# Changing a minibinder against a DDE Tnp4 domain-containing protein

The target is a DDE Tnp4 domain-containing protein from Entelegynae.

Target sequence: MVIEYMPLPFRFGNKDVRIIVDCTEFPIQKPSSPMEQQLTFSRYKNTNTLKGMIGIMPNGAISFISPLYCGSISDKQLFLKSKLMDRLEPNDVVMTDKGFLVAEKLESIGCKLQCPIFLKDKIQFDVDEMVSNSQLSNMRVTVERAISRVKQYKYFEGALPYRCLPHVDKVFFIACMLCNFHTPLIQVT

Starting minibinder: PSPAETQAEIRRLQIKIRRIRQLLAMIRGDGELMELAKTDSGLRAIINGIEAMLRETKAELARAQQ

Backbone model:
Amino acid sequence: MVIEYMPLPFRFGNKDVRIIVDCTEFPIQKPSSPMEQQLTFSRYKNTNTLKGMIGIMPNGAISFISPLYCGSISDKQLFLKSKLMDRLEPNDVVMTDKGFLVAEKLESIGCKLQCPIFLKDKIQFDVDEMVSNSQLSNMRVTVERAISRVKQYKYFEGALPYRCLPHVDKVFFIACMLCNFHTPLIQVT
Amino acid sequence: PSPAETQAEIRRLQIKIRRIRQLLAMIRGDGELMELAKTDSGLRAIINGIEAMLRETKAELARAQQ
Repeated sequence: MVIEYMPLPFRFGNKDVRIIVDCTEFPIQKPSSPMEQQLTFSRYKNTNTLKGMIGIMPNGAISFISPLYCGSISDKQLFLKSKLMDRLEPNDVVMTDKGFLVAEKLESIGCKLQCPIFLKDKIQFDVDEMVSNSQLSNMRVTVERAISRVKQYKYFEGALPYRCLPHVDKVFFIACMLCNFHTPLIQVT
Repeated sequence: PSPAETQAEIRRLQIKIRRIRQLLAMIRGDGELMELAKTDSGLRAIINGIEAMLRETKAELARAQQ
């Protein structure tokens, strides 16, 4: 009964997506060291952060959890350092945000990159593109929901104090595992 | 529910309990994390939440076995 998790009209869409990944950032207390300030400063968030990556399967389950890195790391470098590619097989399809810029690296191991198509990138969509883009948008909403659940834990509220930093990637892992217990998709078929 | 559905529910709950216990064991076996939990209310809330989930899941299992 595969159809229950993918609408029937979208059966020709991205059925082969192995994993959907996105990065997330956790604000931290500004470090006192100028070097630590530079390494943790995120231009995107305009503050000091730690940055991690979550990978989810199309059914919404978190299946990959990266270490946390200093927030100045690019999405591309984080993707590469995370070692996700060591877990991929040829022909695997990875869905990312457009800005990850990892297509060439994925292709070097026989994998494919999938990104959502946005109207800004084209004058107009045809029907096949509109249907495919809706499926991709639904998968991205799922990864955004997973990230939001992790960030709802009180531990991550506000800027993380300095005393937490040696342990925060372990707490991040625990929070992700807890989110999997709340996934409603375990069914007997 | 059928007897087969009841046994499938019992098995699912048993697996969930085992996985929750594994997570708690990992946390409780980390001395640095447990020391932090003494003073970090957010981390304590996470640990308490896992313990509550274990209790609730055990109660679910007990009801399913009646």

All structures and binding outcomes here are predicted by computation, not measured.

## Step 1: L23F

Problem: Binder Leu23, in helix 1, rests against target Ile174. Should I expect L23F to boost binding?

Solution: No, expect a decline, so the starting design remains the reference. Phe23 reaches target Ile174, Met177, Leu178 and Phe181, but binder Lys16 loses its packing with target Phe181, and binder Met26 with target Ile174. The larger ring may make room for itself at its neighbours' expense.

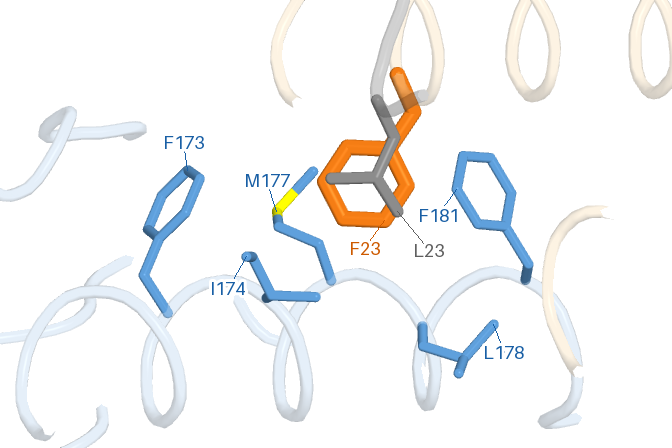
L23F, with the old side chain gray, the new one orange, and target Phe173, Ile174, Met177, Leu178 and Phe181 blue. Only one of the repeated predictions is pictured each time, with dashes for its possible hydrogen bonds; only those that persist from model to model count as bonds in the text.

## Step 2: L36F

Problem: Binder Leu36, in helix 2, touches target His167. Does L36F reduce predicted binding?

Solution: No, predicted binding increases, and L36F joins the reference. Phe36 lies against target Tyr155, Cys164 and His167, and binder Leu33 now meets target Lys170. Binder Leu23 and Met26 lose their packing with target Ile174, as does binder Glu32 with target His167. Engaging this patch beyond the histidine may outweigh those losses.

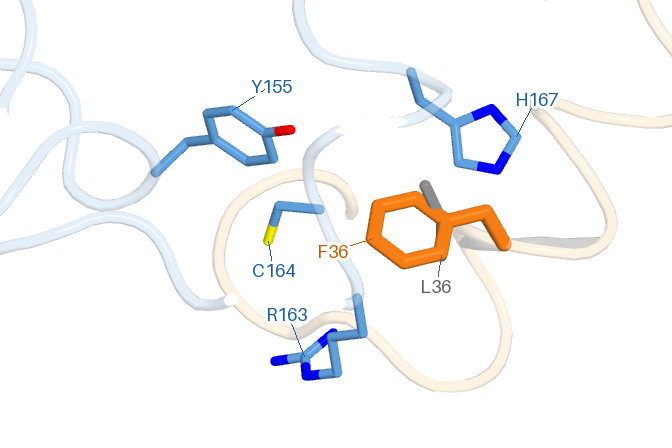
L36F near target Tyr155, Arg163, Cys164 and His167, with the old binder laid onto the new pose.

## Step 3: F36N

Problem: Binder Phe36 now covers target Tyr155, Cys164 and His167. Is the F36N variant likely to gain or lose affinity?

Solution: Likely neither; predicted affinity holds, and the reference keeps Phe36. Asn36 trades the ring's packing for a hydrogen bond to target Arg163, which loses its salt bridge with binder Asp40. Binder Met26 and Glu32 gain packing, while binder Asp30 loses some. A polar contact, together with these shifts, can apparently stand in for the ring.

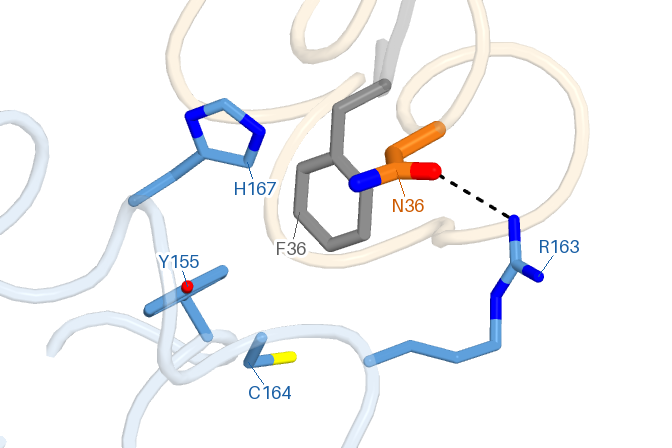
F36N beside target Tyr155, Arg163, Cys164 and His167.

## Step 4: D40N

Problem: Asp40, in a binder loop, leans on target Tyr155 and forms a salt bridge with target Arg163. Should I expect D40N to boost binding?

Solution: No, expect about the same binding, and Asp40 stays. The neutral Asn40 keeps the tyrosine contact without the salt bridge, and binder Met26 regains target Ile174. The charge pair probably adds little overall.

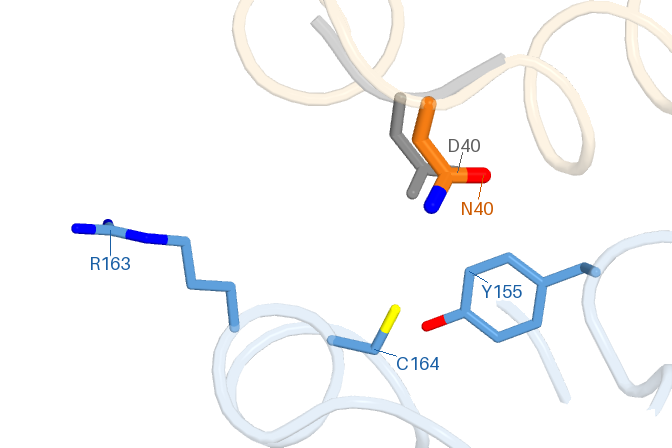
D40N with target Tyr155, Arg163 and Cys164.

## Step 5: G42W

Problem: Binder Gly42, in helix 3, only grazes target Tyr155. Does G42W reduce predicted binding?

Solution: Yes, predicted binding falls sharply, and the reference stands. Trp42 contacts target Tyr153, Lys154, Tyr155 and Val171, while binder Asp40 comes away from target Tyr155. The added contacts do not explain the drop, though so large a ring may strain the fit where there was no side chain.

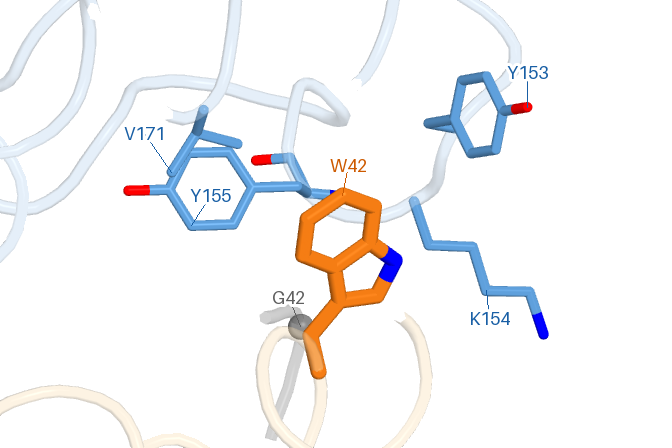
G42W among target Tyr153, Lys154, Tyr155 and Val171.

## Step 6: R19K

Problem: Binder Arg19, in helix 1, lies against target Phe181. Is R19K likely to raise or lower affinity?

Solution: Likely neither; affinity is expected to hold, and Arg19 is retained. Lys19 meets the same ring, and binder Met26 picks up target Ile174. Both side chains are long and positively charged, which probably lets either serve.

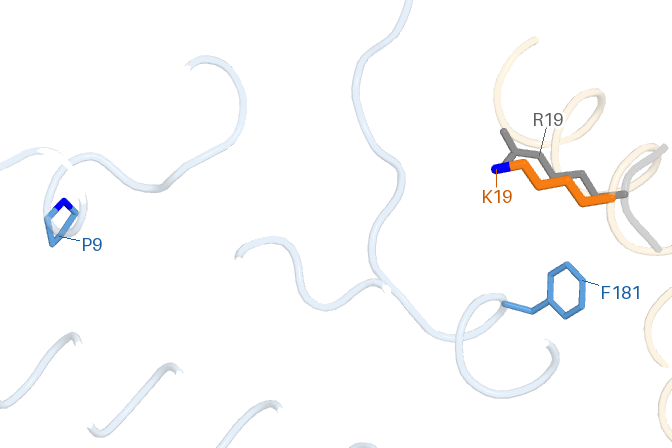
R19K with target Pro9 and Phe181.

## Step 7: G42D

Problem: Binder Gly42 makes only faint contact with target Tyr155. Should I expect G42D to boost binding?

Solution: No, expect no real difference, so Gly42 remains. Asp42 settles against target Lys154 and Tyr155, without a salt bridge to the lysine. Set beside G42W, this suggests that the position has room for a small side chain but not a bulky one.

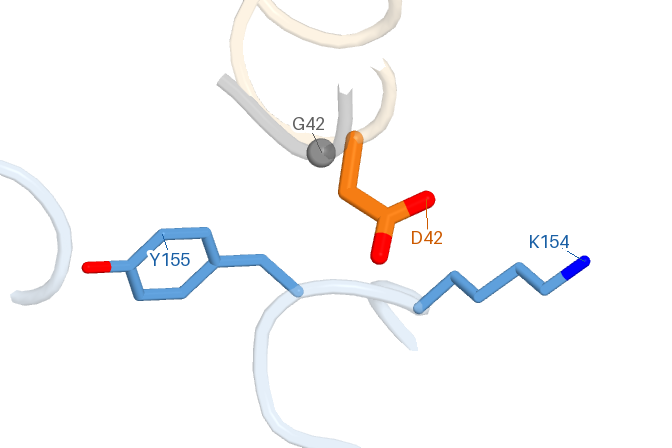
G42D next to target Lys154 and Tyr155.

## Step 8: E32W

Problem: Binder Glu32, in helix 2, forms a salt bridge with target Lys170. Does E32W reduce modelled binding?

Solution: Yes, modelled binding drops by a wide margin, and Glu32 is kept. Trp32 packs against target His167 and hydrogen-bonds to it, but the salt bridge is gone. Binder Leu23 also reaches target Leu178, and binder Ser41 hydrogen-bonds to target Lys154. The lost charge, the added bulk or both may cost more than these contacts return.

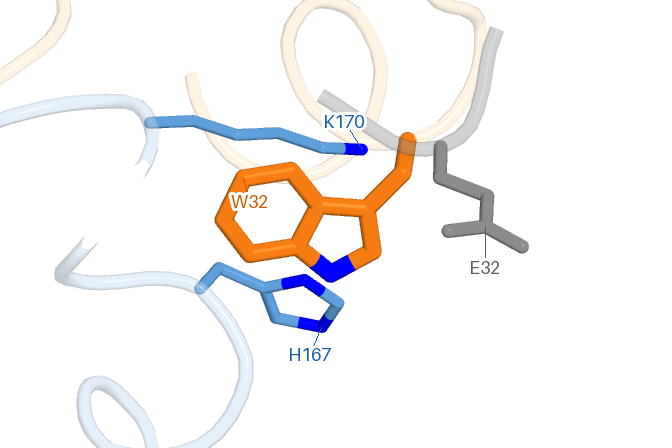
E32W beside target His167 and Lys170.

## Step 9: I20M

Problem: Binder Ile20, in helix 1, touches target Phe181. Is the I20M variant likely to gain or lose affinity?

Solution: Likely neither; computed affinity is about level, and the reference keeps Ile20. Met20 holds the same contact, while binder Leu23 and Met26 return to target Ile174. The target's ring seems to accept either a branched or a flexible hydrophobic partner here.

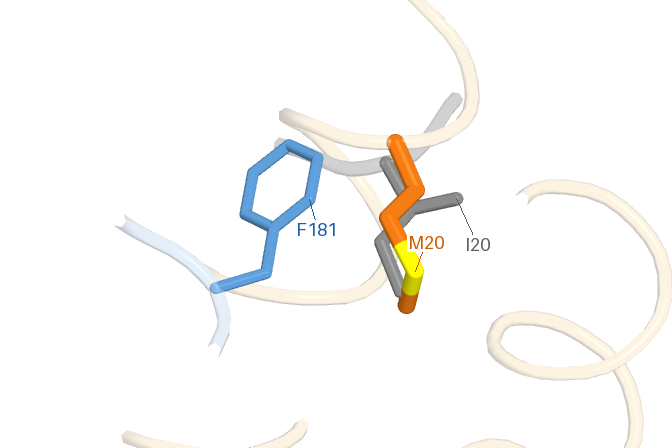
I20M with target Phe181.

## Step 10: L33D

Problem: Binder Leu33, in helix 2, sits against target Lys170. Should I expect L33D to boost binding?

Solution: No, expect binding to stay much as it is, and Leu33 remains. Asp33 keeps that contact, adds a salt bridge to the lysine and hydrogen-bonds to target His167. Among other shifts, binder Asp30 loses both its packing and its salt bridge with target Lys170. One acid may simply be replacing another.

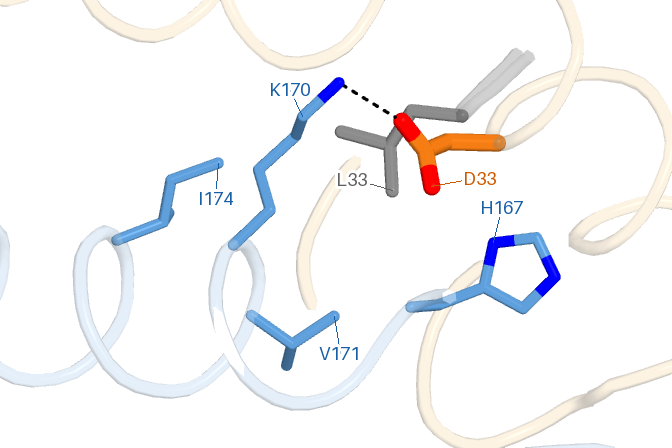
L33D near target His167, Lys170, Val171 and Ile174.

## Step 11: S41Q

Problem: Binder Ser41, in helix 3, has no lasting contact with the target. Does S41Q reduce predicted binding?

Solution: No, predicted binding holds, and the reference is unchanged. The longer Gln41 finds no stable partner either, which is probably why the change matters so little.

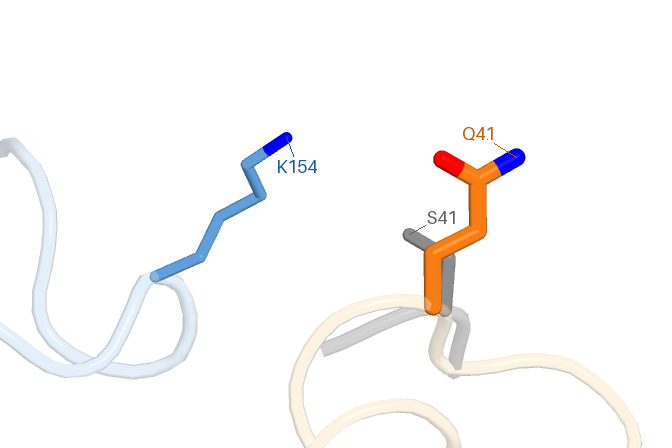
S41Q with target Lys154.

## Step 12: L43F

Problem: Binder Leu43, in helix 3, just brushes target Tyr155 and Val171. Is the L43F variant likely to gain or lose affinity?

Solution: It is predicted to gain affinity, and L43F is carried forward alongside L36F. Phe43 packs against target Tyr155, Val171 and Ile174, and binder Met26 also recovers its contact with that isoleucine. The ring probably fills a hydrophobic space that leucine is too small to occupy.

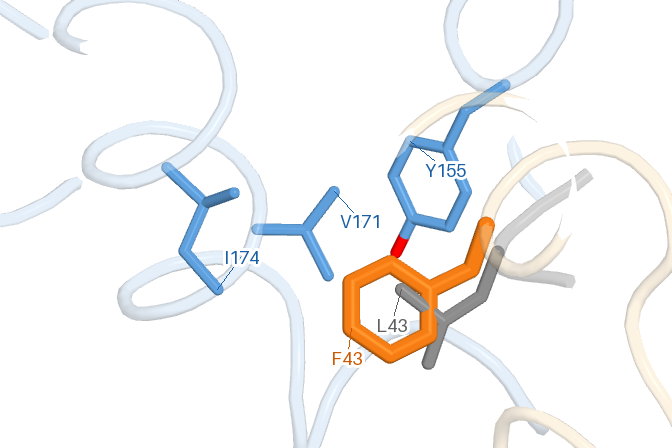
L43F among target Tyr155, Val171 and Ile174.

## Step 13: M53I

Problem: Binder Met53, in helix 3, contacts target Leu178, Phe181 and His182. Should I expect M53I to boost binding?

Solution: Yes, a boost is predicted, and M53I enters the reference. Ile53 keeps target Phe181 and His182 but gives up Leu178, so the contacts alone do not explain the gain. Isoleucine is less flexible than methionine and may lose less freedom on binding.

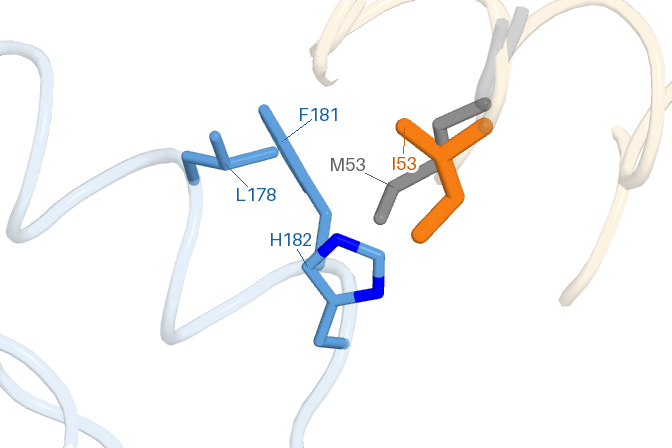
M53I beside target Leu178, Phe181 and His182.

## Step 14: K16F

Problem: Binder Lys16, in helix 1, rests on target Phe181 and hydrogen-bonds to its backbone. Does K16F reduce predicted binding?

Solution: Yes, predicted binding weakens, so Lys16 stays. Phe16 still touches target Phe181, but its side chain cannot donate a hydrogen bond. Losing that polar link is the likely cost, and pairing two aromatic rings does not appear to repay it.

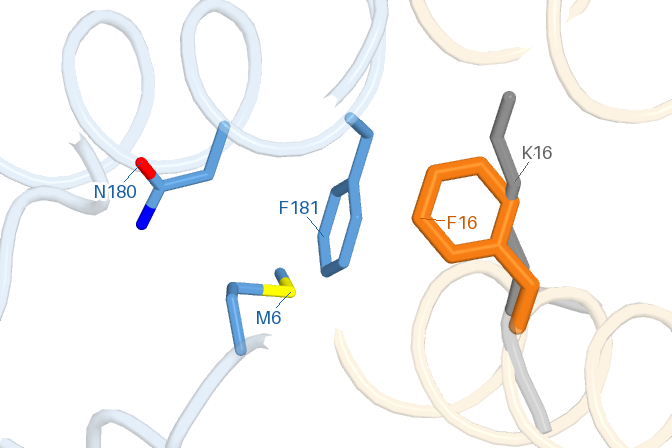
K16F with target Met6, Asn180 and Phe181.

## Step 15: F36Y

Problem: Binder Phe36 lies across target Tyr155, Cys164 and His167. Is F36Y likely to raise or lower affinity?

Solution: Likely neither; modelled affinity holds, and Phe36 is retained. Tyr36 keeps these contacts, reaches target Val171 and hydrogen-bonds to target Tyr155. That target tyrosine also gains packing from binder Ile46 and regains it from binder Phe43, a contact the current reference lacks. The new hydrogen bond may only offset the cost of taking the hydroxyl out of water.

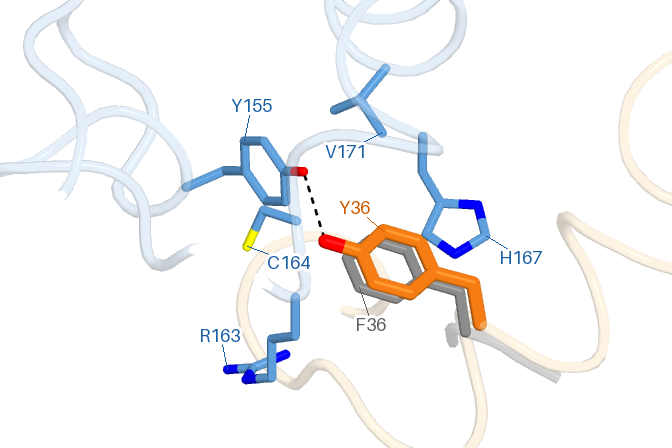
F36Y among target Tyr155, Arg163, Cys164, His167 and Val171.

## Step 16: D30N

Problem: Asp30, in a binder loop, forms a salt bridge with target Lys170. Should I expect D30N to boost binding?

Solution: No, expect it to stay about level, and the reference keeps Asp30. Asn30 loses the salt bridge and hardly reaches the lysine. This charge pair seems dispensable, perhaps because binder Glu32 offers another acid nearby.

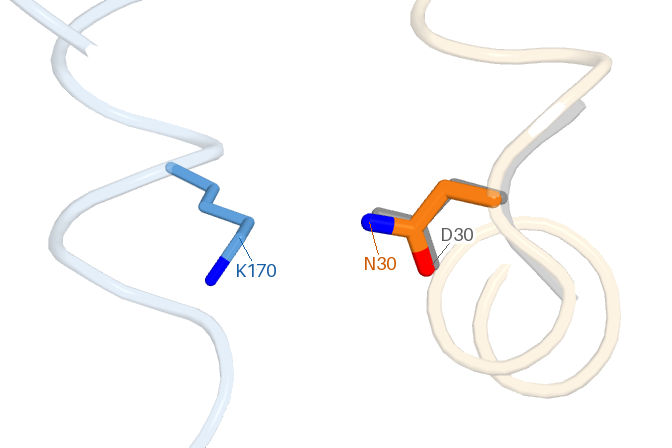
D30N next to target Lys170.

## Step 17: L33Y

Problem: Binder Leu33 lies alongside target Lys170. Does L33Y reduce predicted binding?

Solution: Yes, the prediction is far poorer, and Leu33 stays. The variant cannot be placed reliably on the target, so there are no trustworthy contacts to explain the result. Since leucine and aspartate are both tolerated, tyrosine may be too large for the site.

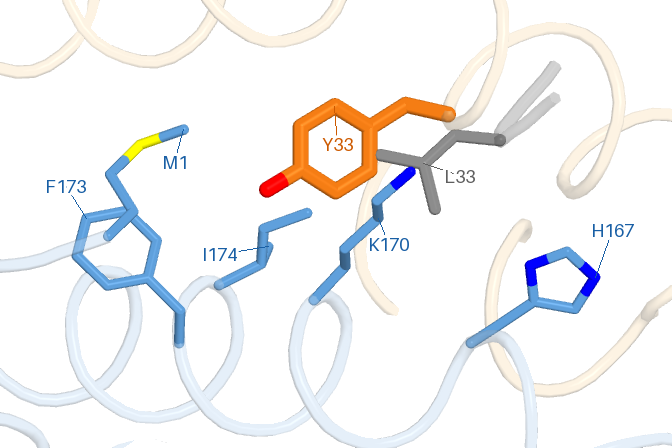
L33Y with target Met1, His167, Lys170, Phe173 and Ile174.

## The best design of the series

The highest-ranked design combines L36F, L43F and M53I. It is predicted to bind far better than the starting design, and its interface is modelled with confidence.

Final sequence: PSPAETQAEIRRLQIKIRRIRQLLAMIRGDGELMEFAKTDSGFRAIINGIEAILRETKAELARAQQ

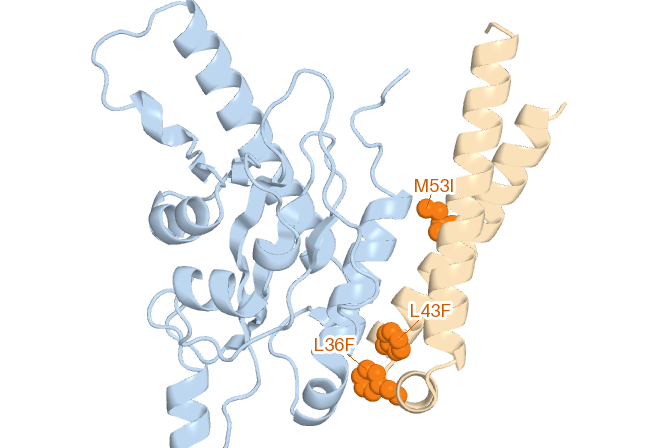
The whole final complex, with the target pale blue, the binder pale orange and the side chains changed by L36F, L43F and M53I as orange spheres.

## What this target wants from a binder

The predictions favor hydrophobic cover along the target helix that carries Val171, Ile174, Leu178 and Phe181. On the binder, phenylalanine is preferred to leucine at position 43, facing target Val171 and Ile174, and isoleucine to methionine at 53, facing target Phe181 and His182. Binder Ile20, Leu23, Met26, Ile27 and Ile50 complete this cover, while binder Ile46 meets target Tyr153. At binder position 36, phenylalanine outranks leucine, but tyrosine and asparagine do about as well as phenylalanine, so a ring is not required.

Among the binder's polar residues, the predictions favor keeping Lys16, which hydrogen-bonds to the backbone of target Phe181, and Glu32, near target Lys170, although each is compared only with an aromatic replacement. Binder position 19 takes arginine or lysine, and the salt bridge from either binder Asp30 or Asp40 can go with little predicted effect.

The changes to avoid are the large aromatics tried at binder positions 16, 23, 32, 33 and 42. Several add contacts and still lower predicted binding. Extra bulk appears to help where it fills available space, and to hurt where it crowds neighbours or replaces a useful polar interaction.